The target is the alpha subunit of phenylalanyl-tRNA synthetase from Bacteroidota, possibly a single domain of it: MRKDIEIPTVEGVDIAAVLEWNEEFMQNTWYAYLFNNTDKDMEAILIVSQASGIIDGEERATGSFRHAFPKLAPKESQKIELFDEAVFQLNNHFFLTFFTDAKLHDKAFTFPANSVSEDKLIELENSDKKGVLAL

The starting design is a 66-residue minibinder: NELIERLYFSLRPRLIRIVKELYEESQANGGEGYSINEELYQQYKSAARTFRVVQKLYEEEQKEEQ

Co-folded model of the target and the binder:
Amino acid sequence: MRKDIEIPTVEGVDIAAVLEWNEEFMQNTWYAYLFNNTDKDMEAILIVSQASGIIDGEERATGSFRHAFPKLAPKESQKIELFDEAVFQLNNHFFLTFFTDAKLHDKAFTFPANSVSEDKLIELENSDKKGVLAL
Amino acid sequence: NELIERLYFSLRPRLIRIVKELYEESQANGGEGYSINEELYQQYKSAARTFRVVQKLYEEEQKEEQ
Repeated sequence: MRKDIEIPTVEGVDIAAVLEWNEEFMQNTWYAYLFNNTDKDMEAILIVSQASGIIDGEERATGSFRHAFPKLAPKESQKIELFDEAVFQLNNHFFLTFFTDAKLHDKAFTFPANSVSEDKLIELENSDKKGVLAL
Repeated sequence: NELIERLYFSLRPRLIRIVKELYEESQANGGEGYSINEELYQQYKSAARTFRVVQKLYEEEQKEEQ
């Protein structure tokens, strides 16, 4: 019996849809956030987000949005972008690339269509924020 | 081998620098909605693709030497 090949994964690195008060809009607003719940710095962070799906039988897609951050310390979070409710009925993909321990890691996250809503908020680890975790 | 090792130690600093430059340009242009220098992003994608392969090969070589 062969050993399974080890697949490198990074636990403790997550993306969530966070609902928080926005002073400019004077309302609670959704944002995508990156969470570093590891004990190591994340460096050279690149995030690509895009949404796609079918609404009323028609294909819909956003363009790709790209965000770069030099570093995120252990147990900290980083606001990525405004998460417009208009795209919640699409599948929302976030593709993350970063260094930790001198290794380049990739991790993909998905918010399935209609999975983000206020009734699904949870308390997020190492944070006073509430949000919905991507899969 | 020498090529894999050379690429491994040269590509990581380059990737870190490209991301820093993307970030700095984004901040200089107001942050939101201005995050993409397409030429830099394409350079990042190319270097990262190469580094993923080189990283795997380098790490496998280090395990065999132990």

The site is a stretch of β-strands and adjoining loops, where hydrophobic target residues such as L46, F99 and L104 lie among the charged E43, R66, K103 and D106. The binder covers it with two helices and the loop between them. All structures and outcomes here are computed rather than measured, reflecting how a structure prediction model rates each variant's interface.

## Variant 1: F51->W

F51->W, in the binder's second helix, is predicted to be damaging. Tryptophan lies against target F99 and L104 just as phenylalanine does. Binder Y44 gains a hydrogen bond to target T97, but binder Q55 loses its bond to the target's L104 backbone. The larger ring may disturb its neighbors without reaching anything new.

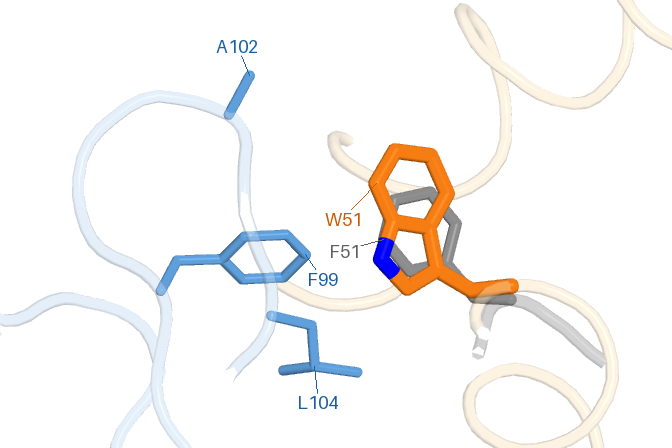
F51->W beside target F99, A102 and L104, with the old side chain gray, the new one orange and target residues blue. Only one of the repeated predictions is pictured each time, with dashes for its possible hydrogen bonds; the text counts only contacts that most of the models share.

## Variant 2: V19->N and Y41->N

With V19->N in the first helix and Y41->N in the second, the design is less likely to bind, by the model. N19 keeps valine's contact with target A44 and adds a hydrogen bond to the target's I45 backbone. N41 still meets target R66 but gives up tyrosine's contacts with target L46 and V48, while the binder's loop rearranges its contacts. Lost hydrophobic cover is a plausible cause, though the mutations are not tested separately.

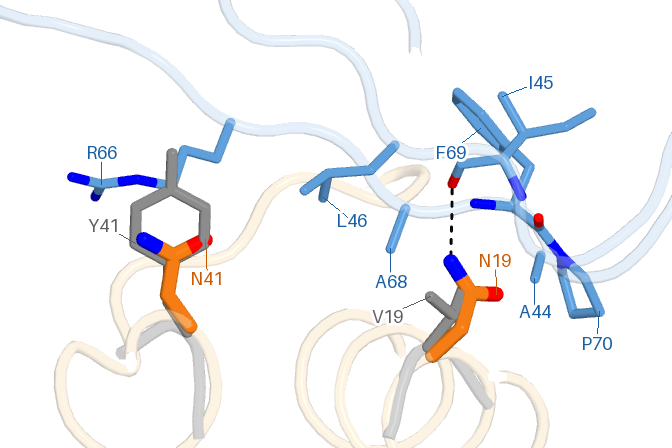
V19->N and Y41->N near target A44, I45, L46 and R66.

## Variant 3: S35->G and K45->L

The pair S35->G and K45->L is predicted to be tolerated. In the loop, S35 only grazes target R66, and glycine makes no lasting contact. Position 45, in the second helix, stays clear of the target with either side chain. The starting design remains the running best.

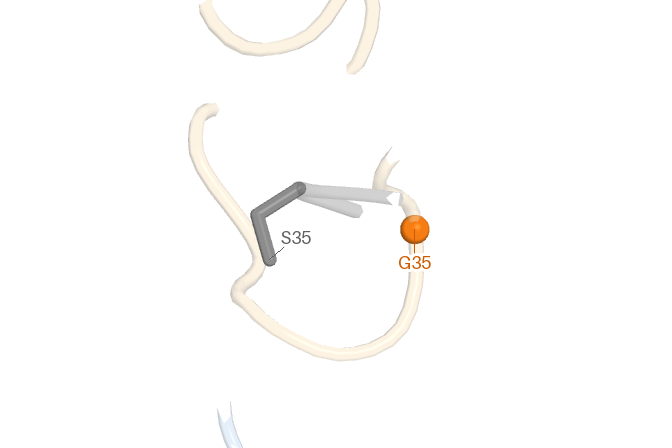
S35->G, with the old binder laid onto the new pose and no target residue close enough to draw.

## Variant 4: E59->Q

E59->Q, late in the second helix, leaves predicted binding about the same. Glutamate and glutamine both merely brush target K103. Neither removing the charge nor a new hydrogen bond from binder Y8 to the target's A102 backbone brings an evident benefit.

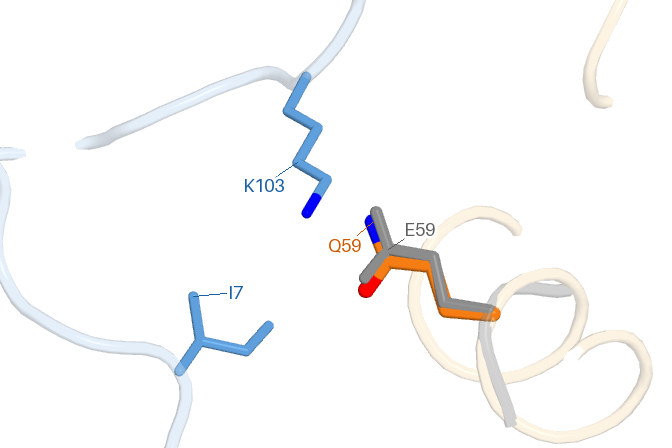
E59->Q near target I7 and K103.

## Variant 5: E59->L

E59->L is predicted to be advantageous. Leucine settles against target K103, whose long hydrocarbon stem can partner a nonpolar side chain. Binder Q55 now reaches target I7, and binder Y8 and R12 bond to the target's A102 backbone, although R12 loses its salt bridge to target E43. Since glutamine also removes the charge without helping, hydrophobic contact is the likelier explanation. This variant becomes the running best.

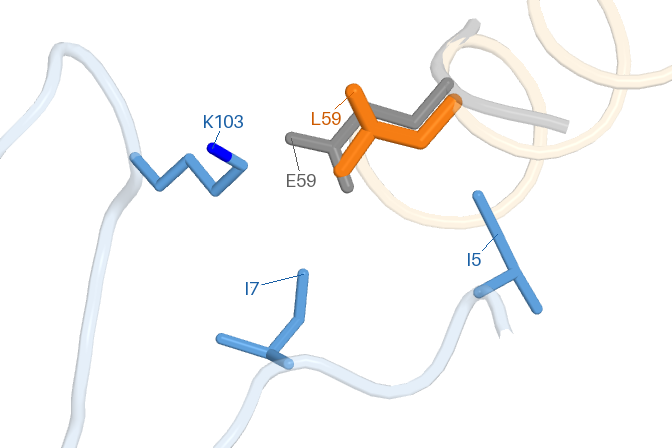
E59->L near target I5, I7 and K103.

## Variant 6: K56->W

Introducing K56->W into the second helix makes binding less likely, by the model. Lysine hardly reaches target I5, whereas tryptophan rests against it and hydrogen-bonds to its backbone. Binder R12, however, loses its bond to target A102. Better local contact may come at the expense of the fit elsewhere.

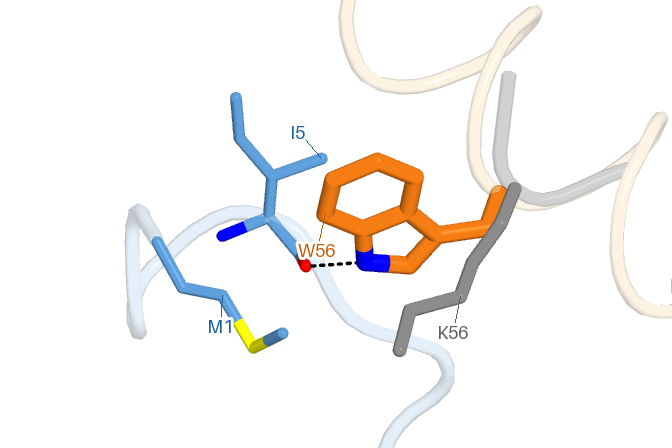
K56->W beside target M1 and I5.

## Variant 7: R52->K and Q66->N

Together, R52->K and Q66->N are predicted to be damaging. In the second helix, lysine preserves arginine's salt bridge to target D106 and also meets target L104, while the binder's terminal residue 66 stays unengaged. Binder R12 again loses its bond to target A102. The contacts at the mutated positions do not explain the decline.

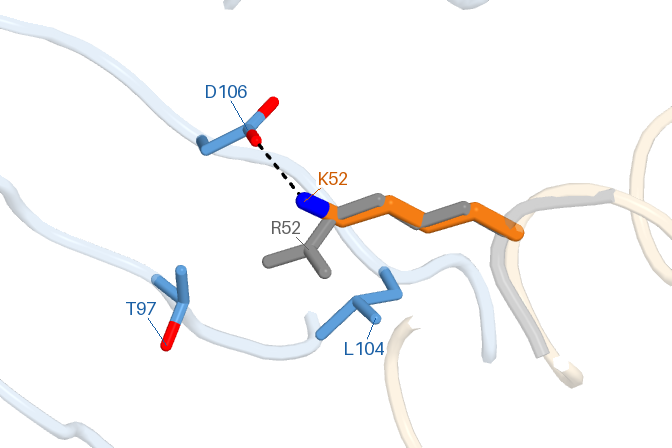
R52->K among target T97, L104 and D106.

## Variant 8: Y41->D and Q55->W

The second-helix mutations Y41->D and Q55->W leave the design far less likely to bind, by the model. D41 forms a salt bridge with target R66 but abandons target L46. W55 lies against target A102 and K103, losing glutamine's contacts with target I7 and L104, including the backbone hydrogen bond. Binder L59 also parts from target K103. Either mutation could be responsible, and the new salt bridge does not rescue the pair.

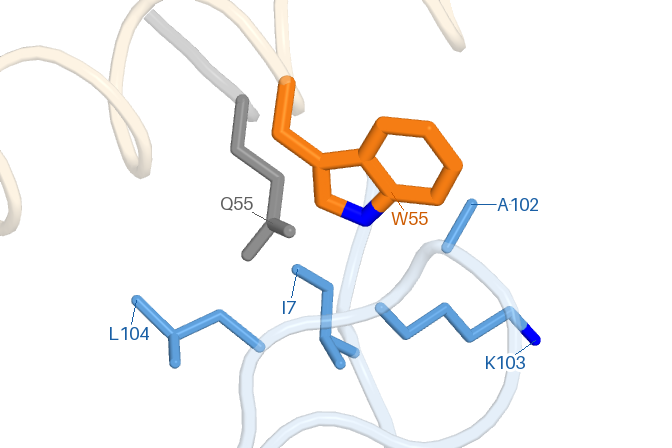
Q55->W near target I7, A102, K103 and L104.

## Variant 9: R12->Y and Y44->W

Combining R12->Y in the first helix with Y44->W in the second is predicted to be advantageous. Y12 keeps arginine's contacts with target F99 and A102, trading a hydrogen bond to the A102 backbone for one to target E43. W44 extends from target L46 to T97, and binder Y41 regains target V48. Both rings plausibly improve coverage of the strands, though their shares are unknown. The pair joins L59 in the running best.

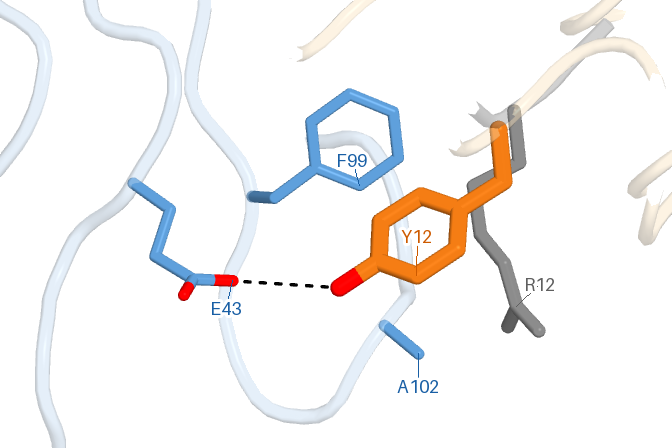
R12->Y beside target E43, F99 and A102.

## Variant 10: Y12->R and Q43->K

The variant carrying Y12->R and Q43->K is less likely to bind, by the model. The restored arginine retains target F99 but loses tyrosine's contact with target A102 and its bond to target E43. Binder position 43, in the second helix, has no stable contact either way. This suggests that Y12 matters, although an indirect effect of K43 cannot be excluded.

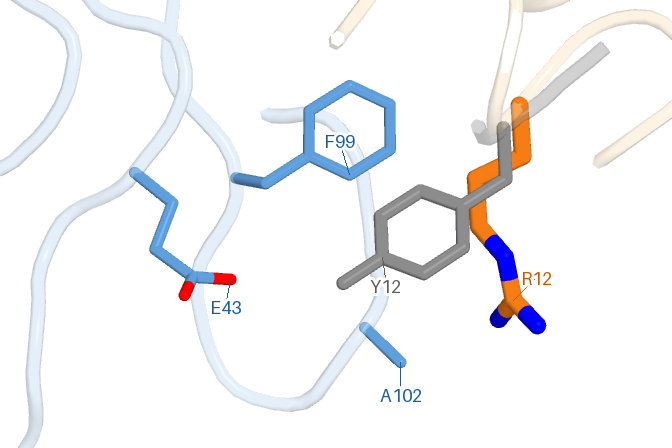
Y12->R beside target E43, F99 and A102.

## Variant 11: A48->W and E60->V

A48->W with E60->V, both in the second helix, is predicted to be damaging. Alanine only skims target L104, while tryptophan covers both it and target T97. Valine keeps glutamate's contact with target I5. Binder R52 loses its contact with L104, so the large ring may be displacing a neighbor, but valine's lower helix propensity could also contribute.

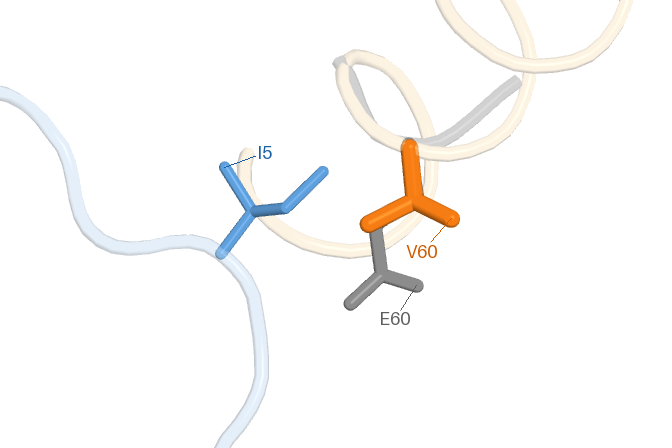
E60->V beside target I5.

## Variant 12: Y8->E and E64->A

Making Y8->E and E64->A, near opposite ends of the binder, has little effect on predicted binding. E8 loses tyrosine's hydrogen bond to the target's A102 backbone, and A64 loses a faint contact with target R2. Elsewhere gains and losses are mixed, with binder L59 and K63 reaching target I5. The bond from Y8 appears dispensable, and the running best stands.

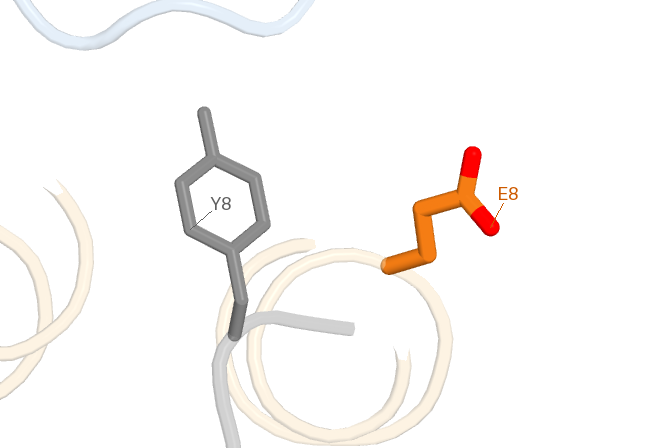
Y8->E, with the old binder laid onto the new pose and no target residue near enough to draw.

## Variant 13: Q55->D and E60->R

Q55->D with E60->R is predicted to be severely damaging. Aspartate forms a salt bridge with target K103 but loses glutamine's fit against target I7 and L104 and its backbone hydrogen bond. R60 keeps only a glancing contact with target I5. As in variant 8, a large decline accompanies replacement of Q55, which implicates this position without isolating it.

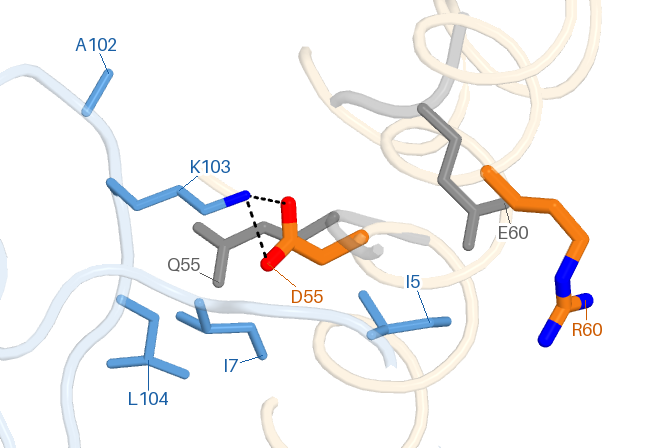
Q55->D and E60->R near target I5, I7, K103 and L104.

## Variant 14: K20->E

The first-helix charge reversal K20->E is predicted to be tolerated. Lysine does not engage the target, and glutamate only grazes target P70. Binder Y41 and Q55 slip from target V48 and K103, respectively, at no apparent cost. Position 20 seems peripheral, and the running best keeps lysine.

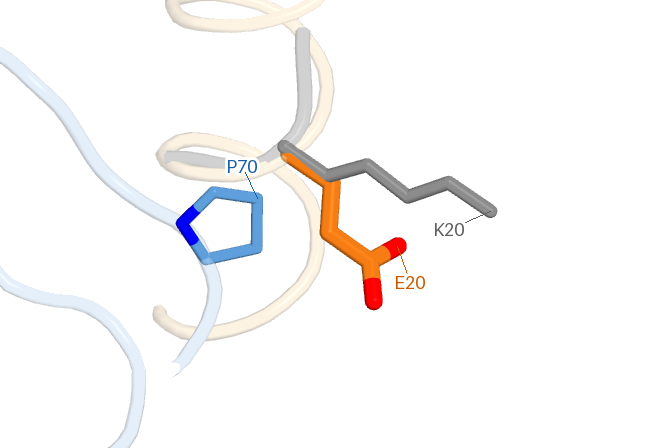
K20->E near target P70.

## Variant 15: L22->R and F51->K

With L22->R and F51->K, binding is far less likely, by the model. The variant cannot be placed reliably on the target, so its contacts are unknown. In the running best, L22 in the first helix lightly meets target L46 and A68, and F51 rests against target F99 and L104. Burying charges against such nonpolar surfaces is generally costly and may explain the result.

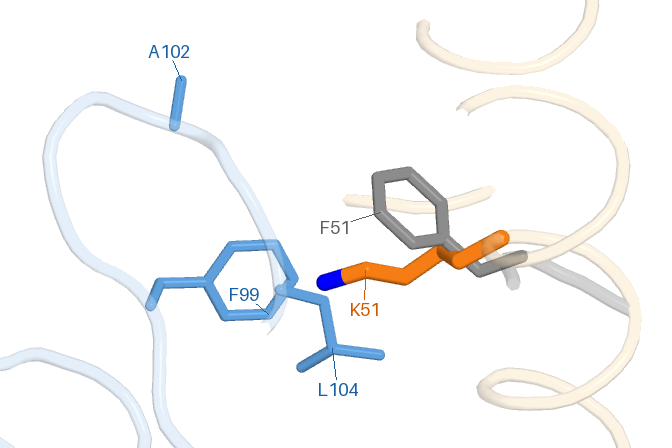
F51->K near target F99, A102 and L104, with the variant laid onto the earlier design's pose.

## Variant 16: R52->K and E64->F

Pairing R52->K with E64->F is predicted to be damaging. Lysine retains both the contact with target L104 and the salt bridge to target D106, while F64 loses only a marginal contact with target R2. The contacts offer little explanation. Still, both variants containing K52 decline, hinting that arginine's broader charged group suits this spot better.

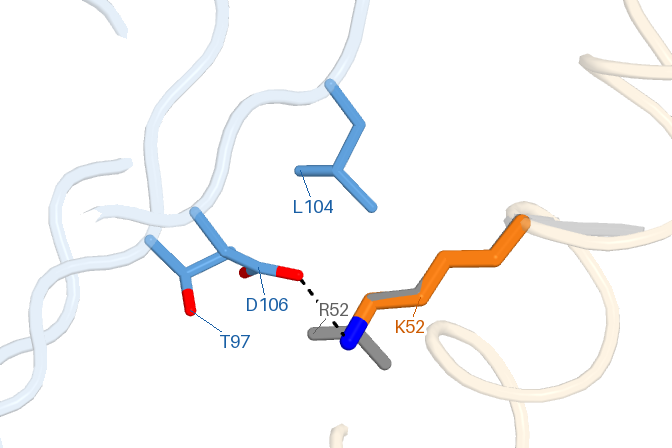
R52->K among target T97, L104 and D106.

## Variant 17: Y8->R and I16->Y

The first-helix mutations Y8->R and I16->Y make the design more likely to bind, by the model. R8 gives up the bond to target A102 and finds no lasting partner. Where I16 only skirts target E43, A44 and F99, tyrosine lies against target A44 and P70. In the binder's loop, G33 and S35 form backbone hydrogen bonds with target A68 and R66, respectively, much as an added strand would, although binder Y41 leaves target L46. Y16 is the likelier contributor, but it is not tested alone. Both mutations are kept.

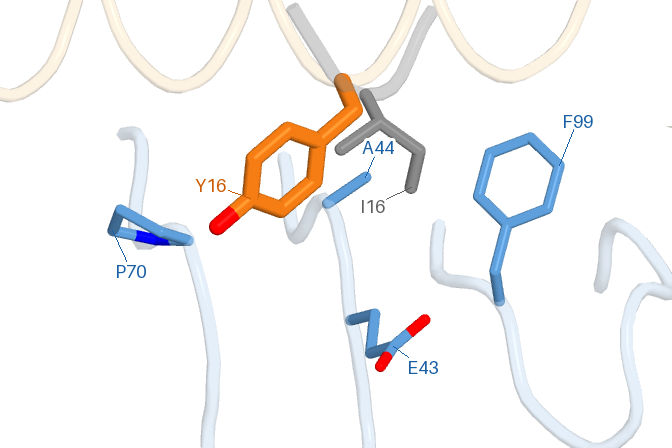
I16->Y among target E43, A44, P70 and F99.

## The final design

Variant 17 is the overall best, carrying Y8->R, R12->Y, I16->Y, Y44->W and E59->L. It has a confidently modelled interface and is predicted to be far more likely to bind than the start.

Its sequence is: NELIERLRFSLYPRLYRIVKELYEESQANGGEGYSINEELYQQWKSAARTFRVVQKLYLEEQKEEQ

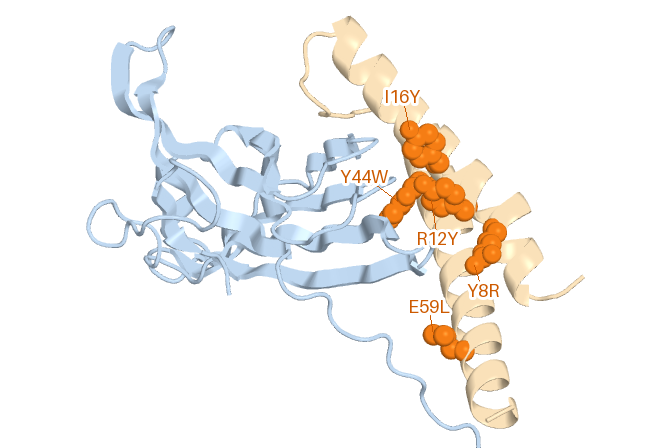
The final complex, with the target pale blue, the binder pale orange and side chains that differ from the start as orange spheres.

## What the target wants

The predictions favor aromatic and hydrophobic cover across the strands. On the binder's first helix, Y12 and L15 meet target F99, with Y12 also bonding to target E43, while Y16, V19, L22 and Y23 cover target A44 and A68 to P70. On the second, Y41 meets target V48 and R66, W44 covers target L46 and T97, and F51 sits against target F99 and L104. Nonpolar L59 lies by target I5 and I7.

The favored polar contacts are specific: Q55 bonds to the target's L104 backbone, R52 pairs with target D106, E38 pairs with target R66, and the loop backbone aligns with target R66 and A68. Binder positions 8, 20, 35, 45 and 64 accept at least some change.

The predictions disfavor tryptophan at binder positions 51 and 56. With the caveat that these mutations come in pairs, they also argue against tryptophan at 48, lysine at 52, small polar residues at 41, charges at 22 and 51, and replacing Q55, even for a new salt bridge.